Reshaping a minibinder for a Leptospira NlpC/P60 protein

The target is an NlpC/P60 domain-containing protein from Leptospira perolatii.

Target sequence: MTQQTRNVDISELEEGDLLFFDITGSGISHVDVYLKDQKFVHASVVKGVTVNSLQEKYYQEKFKSAGRILTVRKHEKD

Starting binder sequence: SESDRERVLRAAHRIFRLAREKGASPEEAIVLLLIIAEILRAVAKGEDYEEAVEEILERFRDRLDPEFLEEVREILLQ

Folding the sequences together gives this model.
Amino acid sequence: MTQQTRNVDISELEEGDLLFFDITGSGISHVDVYLKDQKFVHASVVKGVTVNSLQEKYYQEKFKSAGRILTVRKHEKD
Amino acid sequence: SESDRERVLRAAHRIFRLAREKGASPEEAIVLLLIIAEILRAVAKGEDYEEAVEEILERFRDRLDPEFLEEVREILLQ
Repeated sequence: MTQQTRNVDISELEEGDLLFFDITGSGISHVDVYLKDQKFVHASVVKGVTVNSLQEKYYQEKFKSAGRILTVRKHEKD
Repeated sequence: SESDRERVLRAAHRIFRLAREKGASPEEAIVLLLIIAEILRAVAKGEDYEEAVEEILERFRDRLDPEFLEEVREILLQ
């Protein structure tokens, strides 16, 4: 992941924030995108796109951190 | 806006189907997810949908094969 992000507390999640999960127990293995009302988008090439909820115990237990993409615009020369 | 959010989500379904058909790599899937996250954030802030799509895809132009990126653009702008 080459985009810069800042950590976001779960209480301050906003639409478009990234959610990082450790599904396997070996470190972060999944990245999802927060929507609203504790729902998020999970997308994979194999399974396609689904909307899931942070209210589910499974995701609460696997959740590691949330990040917000910084819109880093290099100061462009003219 | 809520209609722009739904538009992004419909596009995401189609984009990940296209990614599956093309055999996209895990790295490409992450790039697609980042694009979707950026667009969701932009429309949540009230930015114009089509302008956000064009600006965001330009930032990712070197992260995907140009033909794949153009197909993603077409899907997002439908």

Every structure and binding outcome here is a computed prediction, and none comes from an experiment.

We begin with a candidate carrying two replacements in the binder's first helix, L9E and A12G. L9 rests against target L35, and A12 grazes target V49. In silico, the pair underperforms the starting design by a wide margin, so the start remains our incumbent, the best design so far. No reliable bound arrangement emerges. A charge beside a leucine and a helix-loosening glycine could both hurt, but we cannot separate their effects.

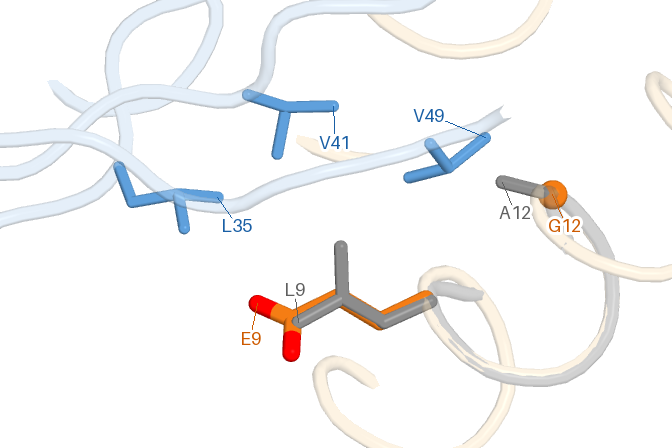
L9E and A12G are overlaid on the earlier pose near target L35, V41 and V49, with old side chains gray, new ones orange and target residues blue. Each close-up shows one of several predicted models, with close polar atoms joined by dashes; only those that persist from model to model count as bonds in the text.

Next come R5F in helix 1 and R59E in helix 3. R5 forms a salt bridge with target E15 and lies against the like-charged target K36, while R59 just reaches target T71. This combination is predicted to impair binding severely. F5 still meets target E15 but cannot pair with its charge, and E59 makes only glancing contacts. Binder E2 also loses its bridge to target K36. The lost bridges may outweigh a new one between binder E47 and target R73.

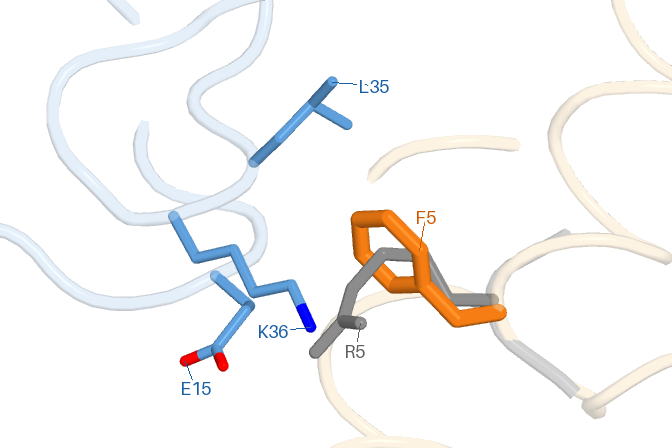
R5F is shown with target E15, L35 and K36.

Now take R63L, at a binder loop position that brushes target T2. The candidate underperforms badly in silico. The leucine finds no lasting partner on the target, and the contacts do not explain so large a drop.

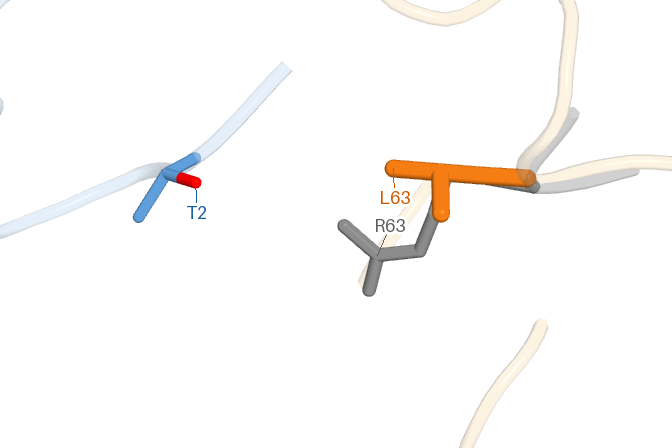
R63L is shown beside target T2.

In helix 2, I30M replaces an isoleucine that only skims target M1. It outperforms the start in silico and becomes the incumbent. M30 settles against V31 on a target strand, suggesting that the longer, flexible side chain reaches a nonpolar surface the branched isoleucine misses.

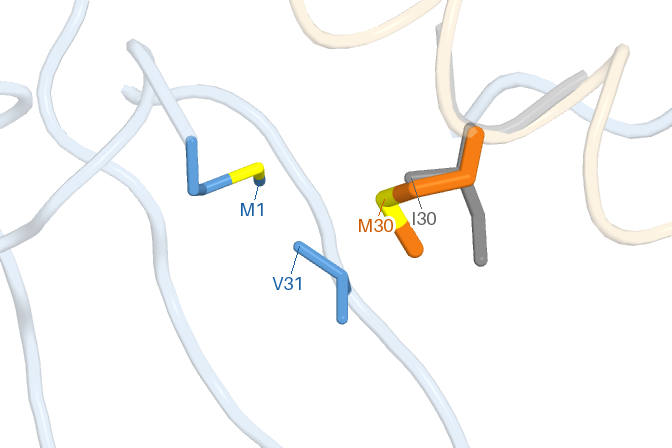
I30M appears with target M1 and V31.

Farther along that helix, A44Q changes an alanine lying against target E15. The prediction is impaired binding, and the alanine stays. Q44 keeps the contact, but binder R41 trades a hydrogen bond to the backbone of target I69 for a salt bridge with target E14, and binder R59 loses a hydrogen bond to target T71. Perhaps the extra bulk shifts the fit.

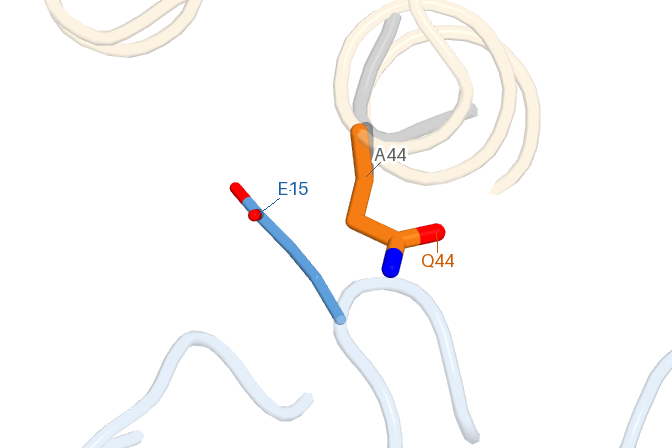
A44Q is drawn next to target E15.

The following candidate combines R20Y in helix 1 with R41F in helix 2. R20 leans on target V45 and hydrogen-bonds to the backbone of target V46. R41 bonds to the backbone of target I69, near the positive target R68. Predicted binding is greatly impaired, and neither replacement is kept. With no dependable pose to inspect, we can only suspect that rigid rings are poor substitutes for these flexible hydrogen-bond donors.

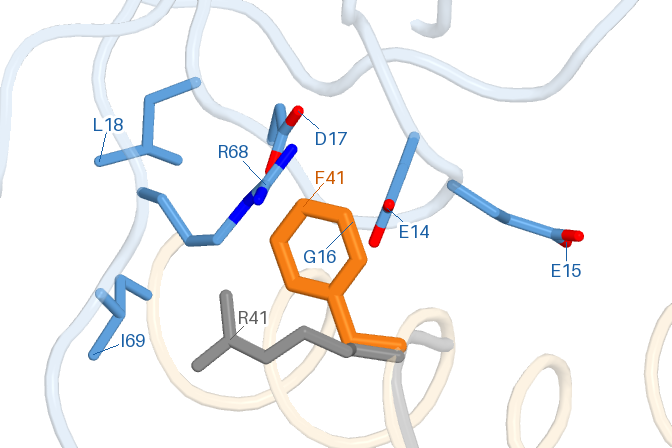
R41F is overlaid on the earlier pose near target E14, D17, R68 and I69.

Consider A29Q in helix 2 together with F60Y in helix 3. In the incumbent, A29 has only a faint contact with target V45, as F60 does with target Q3. The pair is predicted to improve binding, and both join M30 in a new incumbent. Q29 lies against target V45 and hydrogen-bonds to its backbone, while Y60 hydrogen-bonds to target Q3. Binder R41 gains a bridge to target E14, although it and binder R20 lose their bonds to the target backbone, and binder L40 leaves target E15. The added polar groups plausibly turn loose contacts into specific ones, but neither earns the credit alone.

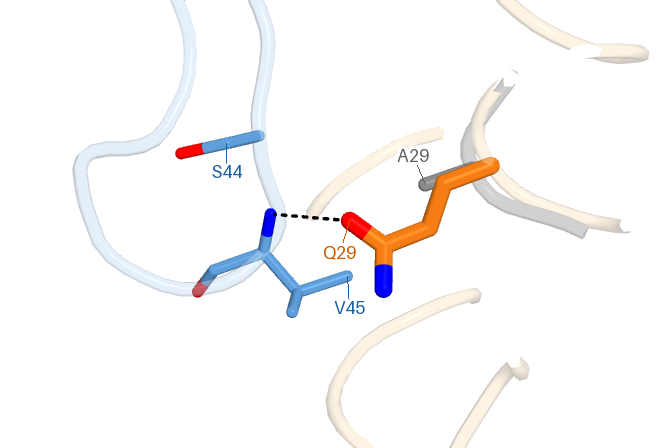
A29Q is shown with target S44 and V45.

R59S shortens the helix 3 arginine that lightly touches target T71. In silico it is about level with the incumbent, which stays. The serine has no persistent target contact, while binder E55 picks up a bridge to target R73. The arginine looks dispensable, which casts suspicion on R5F in the earlier pair, though a glutamate at 59 could carry its own cost.

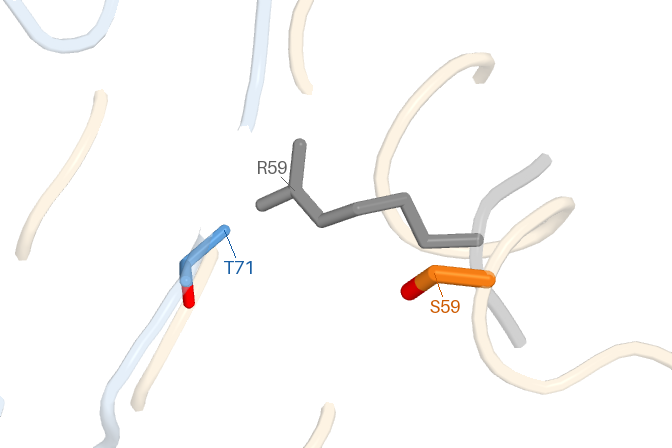
R59S appears near target T71.

Back in helix 2, we have L33Q and R41K. L33 sits on target V31 and V33, and R41 now bridges target E14 and D17 while lying against target R68. This candidate heavily underperforms the incumbent in silico. Q33 hydrogen-bonds to the backbone of target A43, and K41 to that of target I69, but the valine packing and both bridges are gone. Binder L9 and Y60 also lose contacts. The new hydrogen bonds apparently cannot repay the lost nonpolar burial and charge pairing.

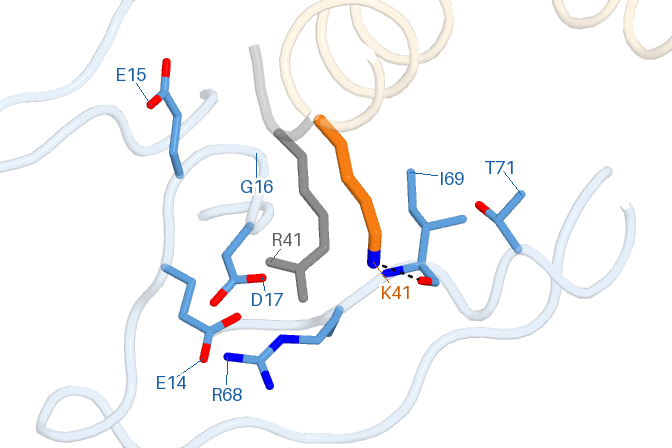
R41K is drawn among target E14, D17, R68 and I69.

H13D alters a helix 1 histidine that rests on target V49. Predicted binding hardly moves, and the histidine is retained. The aspartate keeps that contact and adds a hydrogen bond to the valine's backbone, a gain possibly offset by the cost of drawing a charged group away from water.

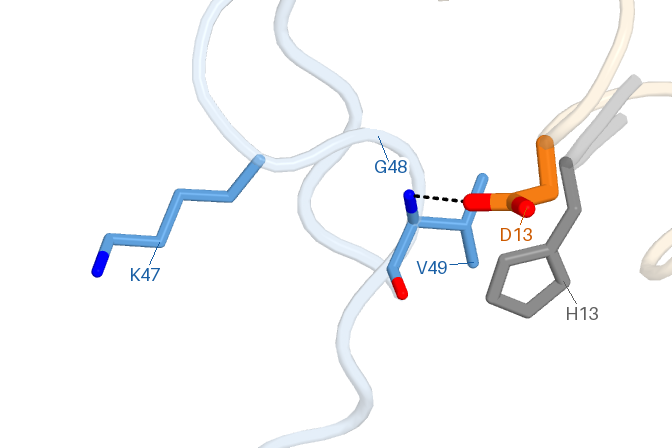
H13D is shown with target K47, G48 and V49.

R20V and Q29L change two binder residues that both lie against target V45, with Q29 also bonding to its backbone. Together they are predicted to impair binding sharply. V20 still touches that valine, but L29 has no stable partner, and binder F16 loses contact with target S44. A leucine side chain cannot form the glutamine's hydrogen bond, making Q29L a likely contributor, although it is not tested alone.

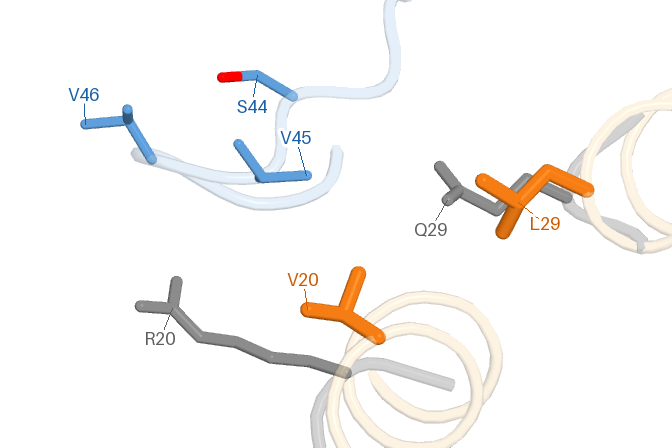
R20V and Q29L appear with target S44, V45 and V46.

Another candidate pairs R20G with R63N. R20 contacts target V45, and in this incumbent R63 hydrogen-bonds to target T2. The computed result is roughly a tie, so both arginines stay. G20 scarcely reaches the valine and N63 has no regular contact, but binder L34 gains contact with target M1, and binder E47 and E55 with target R73, which may compensate. Neither arginine seems essential, so the R63L penalty may reflect something about leucine in that loop.

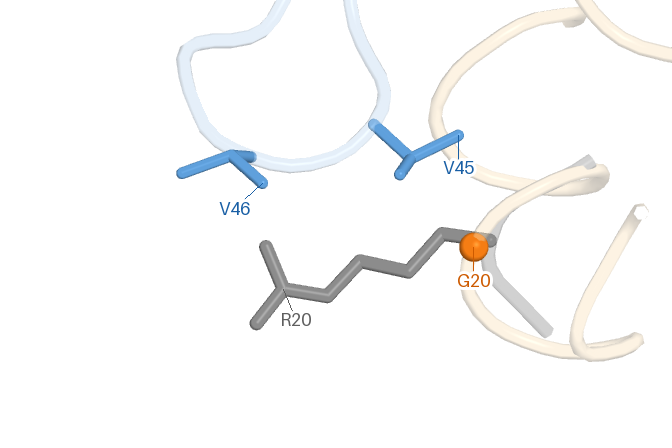
R20G is drawn near target V45 and V46.

L34F and A44G both fall in helix 2, where L34 meets target Q3 and L18, and A44 meets target E15. Binding is predicted to stay about the same, and the incumbent holds. F34 spreads onto target M1 and I69 as well, while G44 nearly loses its contact and binder Y60 gives up its hydrogen bond to target Q3. Gains and losses may cancel.

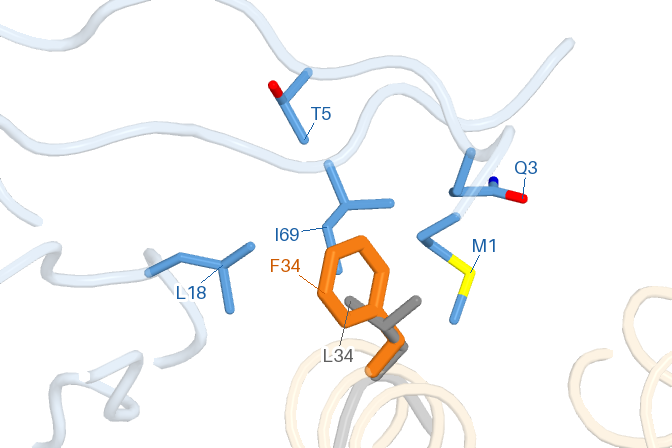
L34F is shown among target M1, Q3, L18 and I69.

At the start of helix 1, E2D shortens a glutamate that now only brushes target K36. It makes no appreciable difference in silico and is not adopted. The aspartate keeps the same charge and the same marginal contact, which probably explains the tolerance.

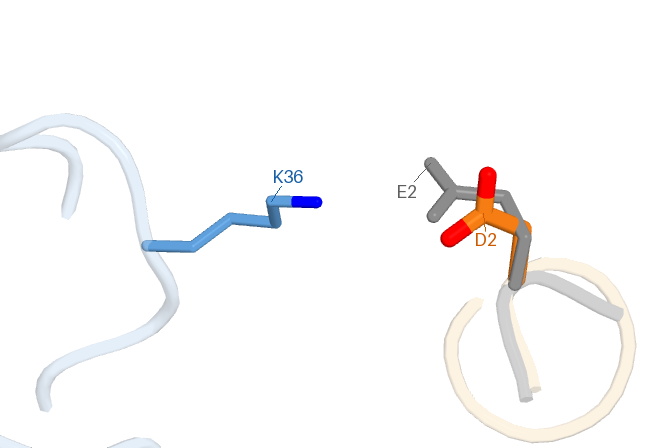
E2D appears beside target K36.

L40V trims a helix 2 leucine that lies against target L35. The candidate roughly matches the incumbent in silico without displacing it. Valine contacts target E15 and G16 instead, and binder E55 bridges to target R73, so one set of contacts seems to substitute for another.

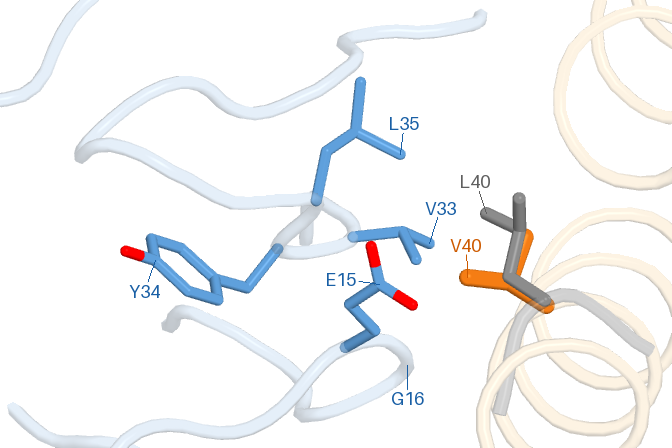
L40V is drawn with target E15, G16 and L35.

V31A concerns the binder's own V31, a helix 2 residue with no sustained target contact. Predicted binding is essentially unchanged, and the valine remains. Alanine makes no lasting contact either, as we would expect of a position outside the interface.

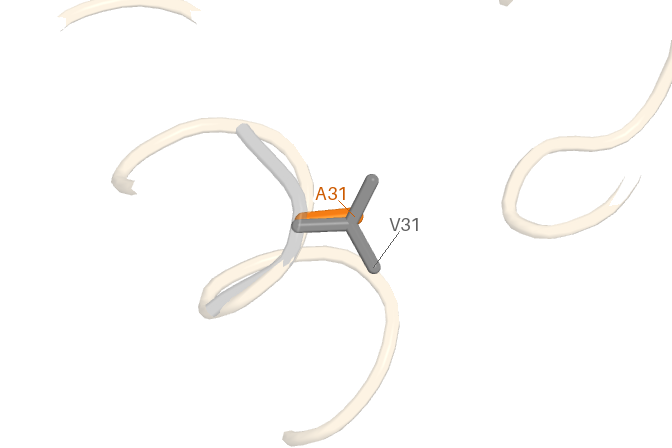
V31A is shown with no target residue close enough to draw.

R20W puts tryptophan in place of the helix 1 arginine resting on target V45. This replacement underperforms in silico and is set aside. The ring still lies against that valine, so the contacts offer no clear cause. Since glycine is tolerated here in a pair, the trouble may be fitting a bulky, rigid ring more than losing the arginine.

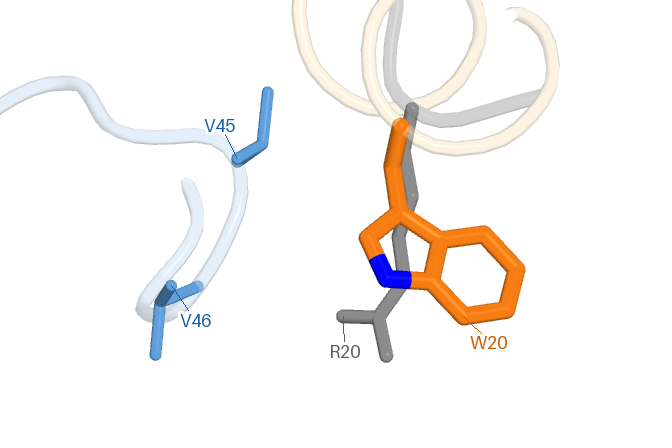
R20W appears with target V45 and V46.

The best design overall therefore carries A29Q, I30M and F60Y. It outperforms the start in silico, and its interface is predicted with confidence.

Final binder sequence: SESDRERVLRAAHRIFRLAREKGASPEEQMVLLLIIAEILRAVAKGEDYEEAVEEILERYRDRLDPEFLEEVREILLQ

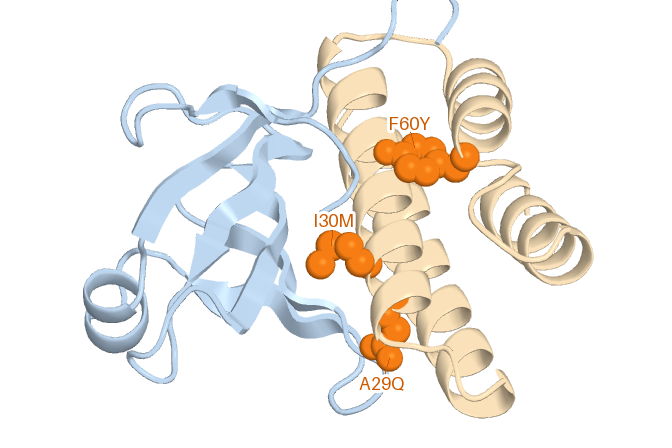
The whole final complex shows the target in pale blue and the binder in pale orange, with side chains that differ from the start as orange spheres.

So what does this target want? The predictions favor a nonpolar core over its strands. Binder M30, L33 and A37 cover target V31 and V33, binder L9 and L40 meet target L35, and binder L34 meets target L18. Alongside them, binder F16 lies on target A43, S44 and V49. Methionine at 30 is the one gain traced to a single replacement.

Around that core, they favor polar side chains with definite partners. These are glutamine at 29 for the backbone of target V45 and tyrosine at 60 for target Q3, which are supported as a pair, and arginines at 5 and 41 for the target's acidic E14, E15 and D17. Binder position 44 seems best kept small, while 2, 13, 31, 34, 40 and 59 each tolerate at least one alternative.

The predictions argue against tryptophan at 20, glutamine at 44 and leucine at 63. With less certainty, because those replacements come in pairs, they also discourage polar residues at 9 and 33, leucine at 29, and giving up the arginines at 5 and 41. An added hydrogen bond looks most promising where it leaves the nonpolar core intact.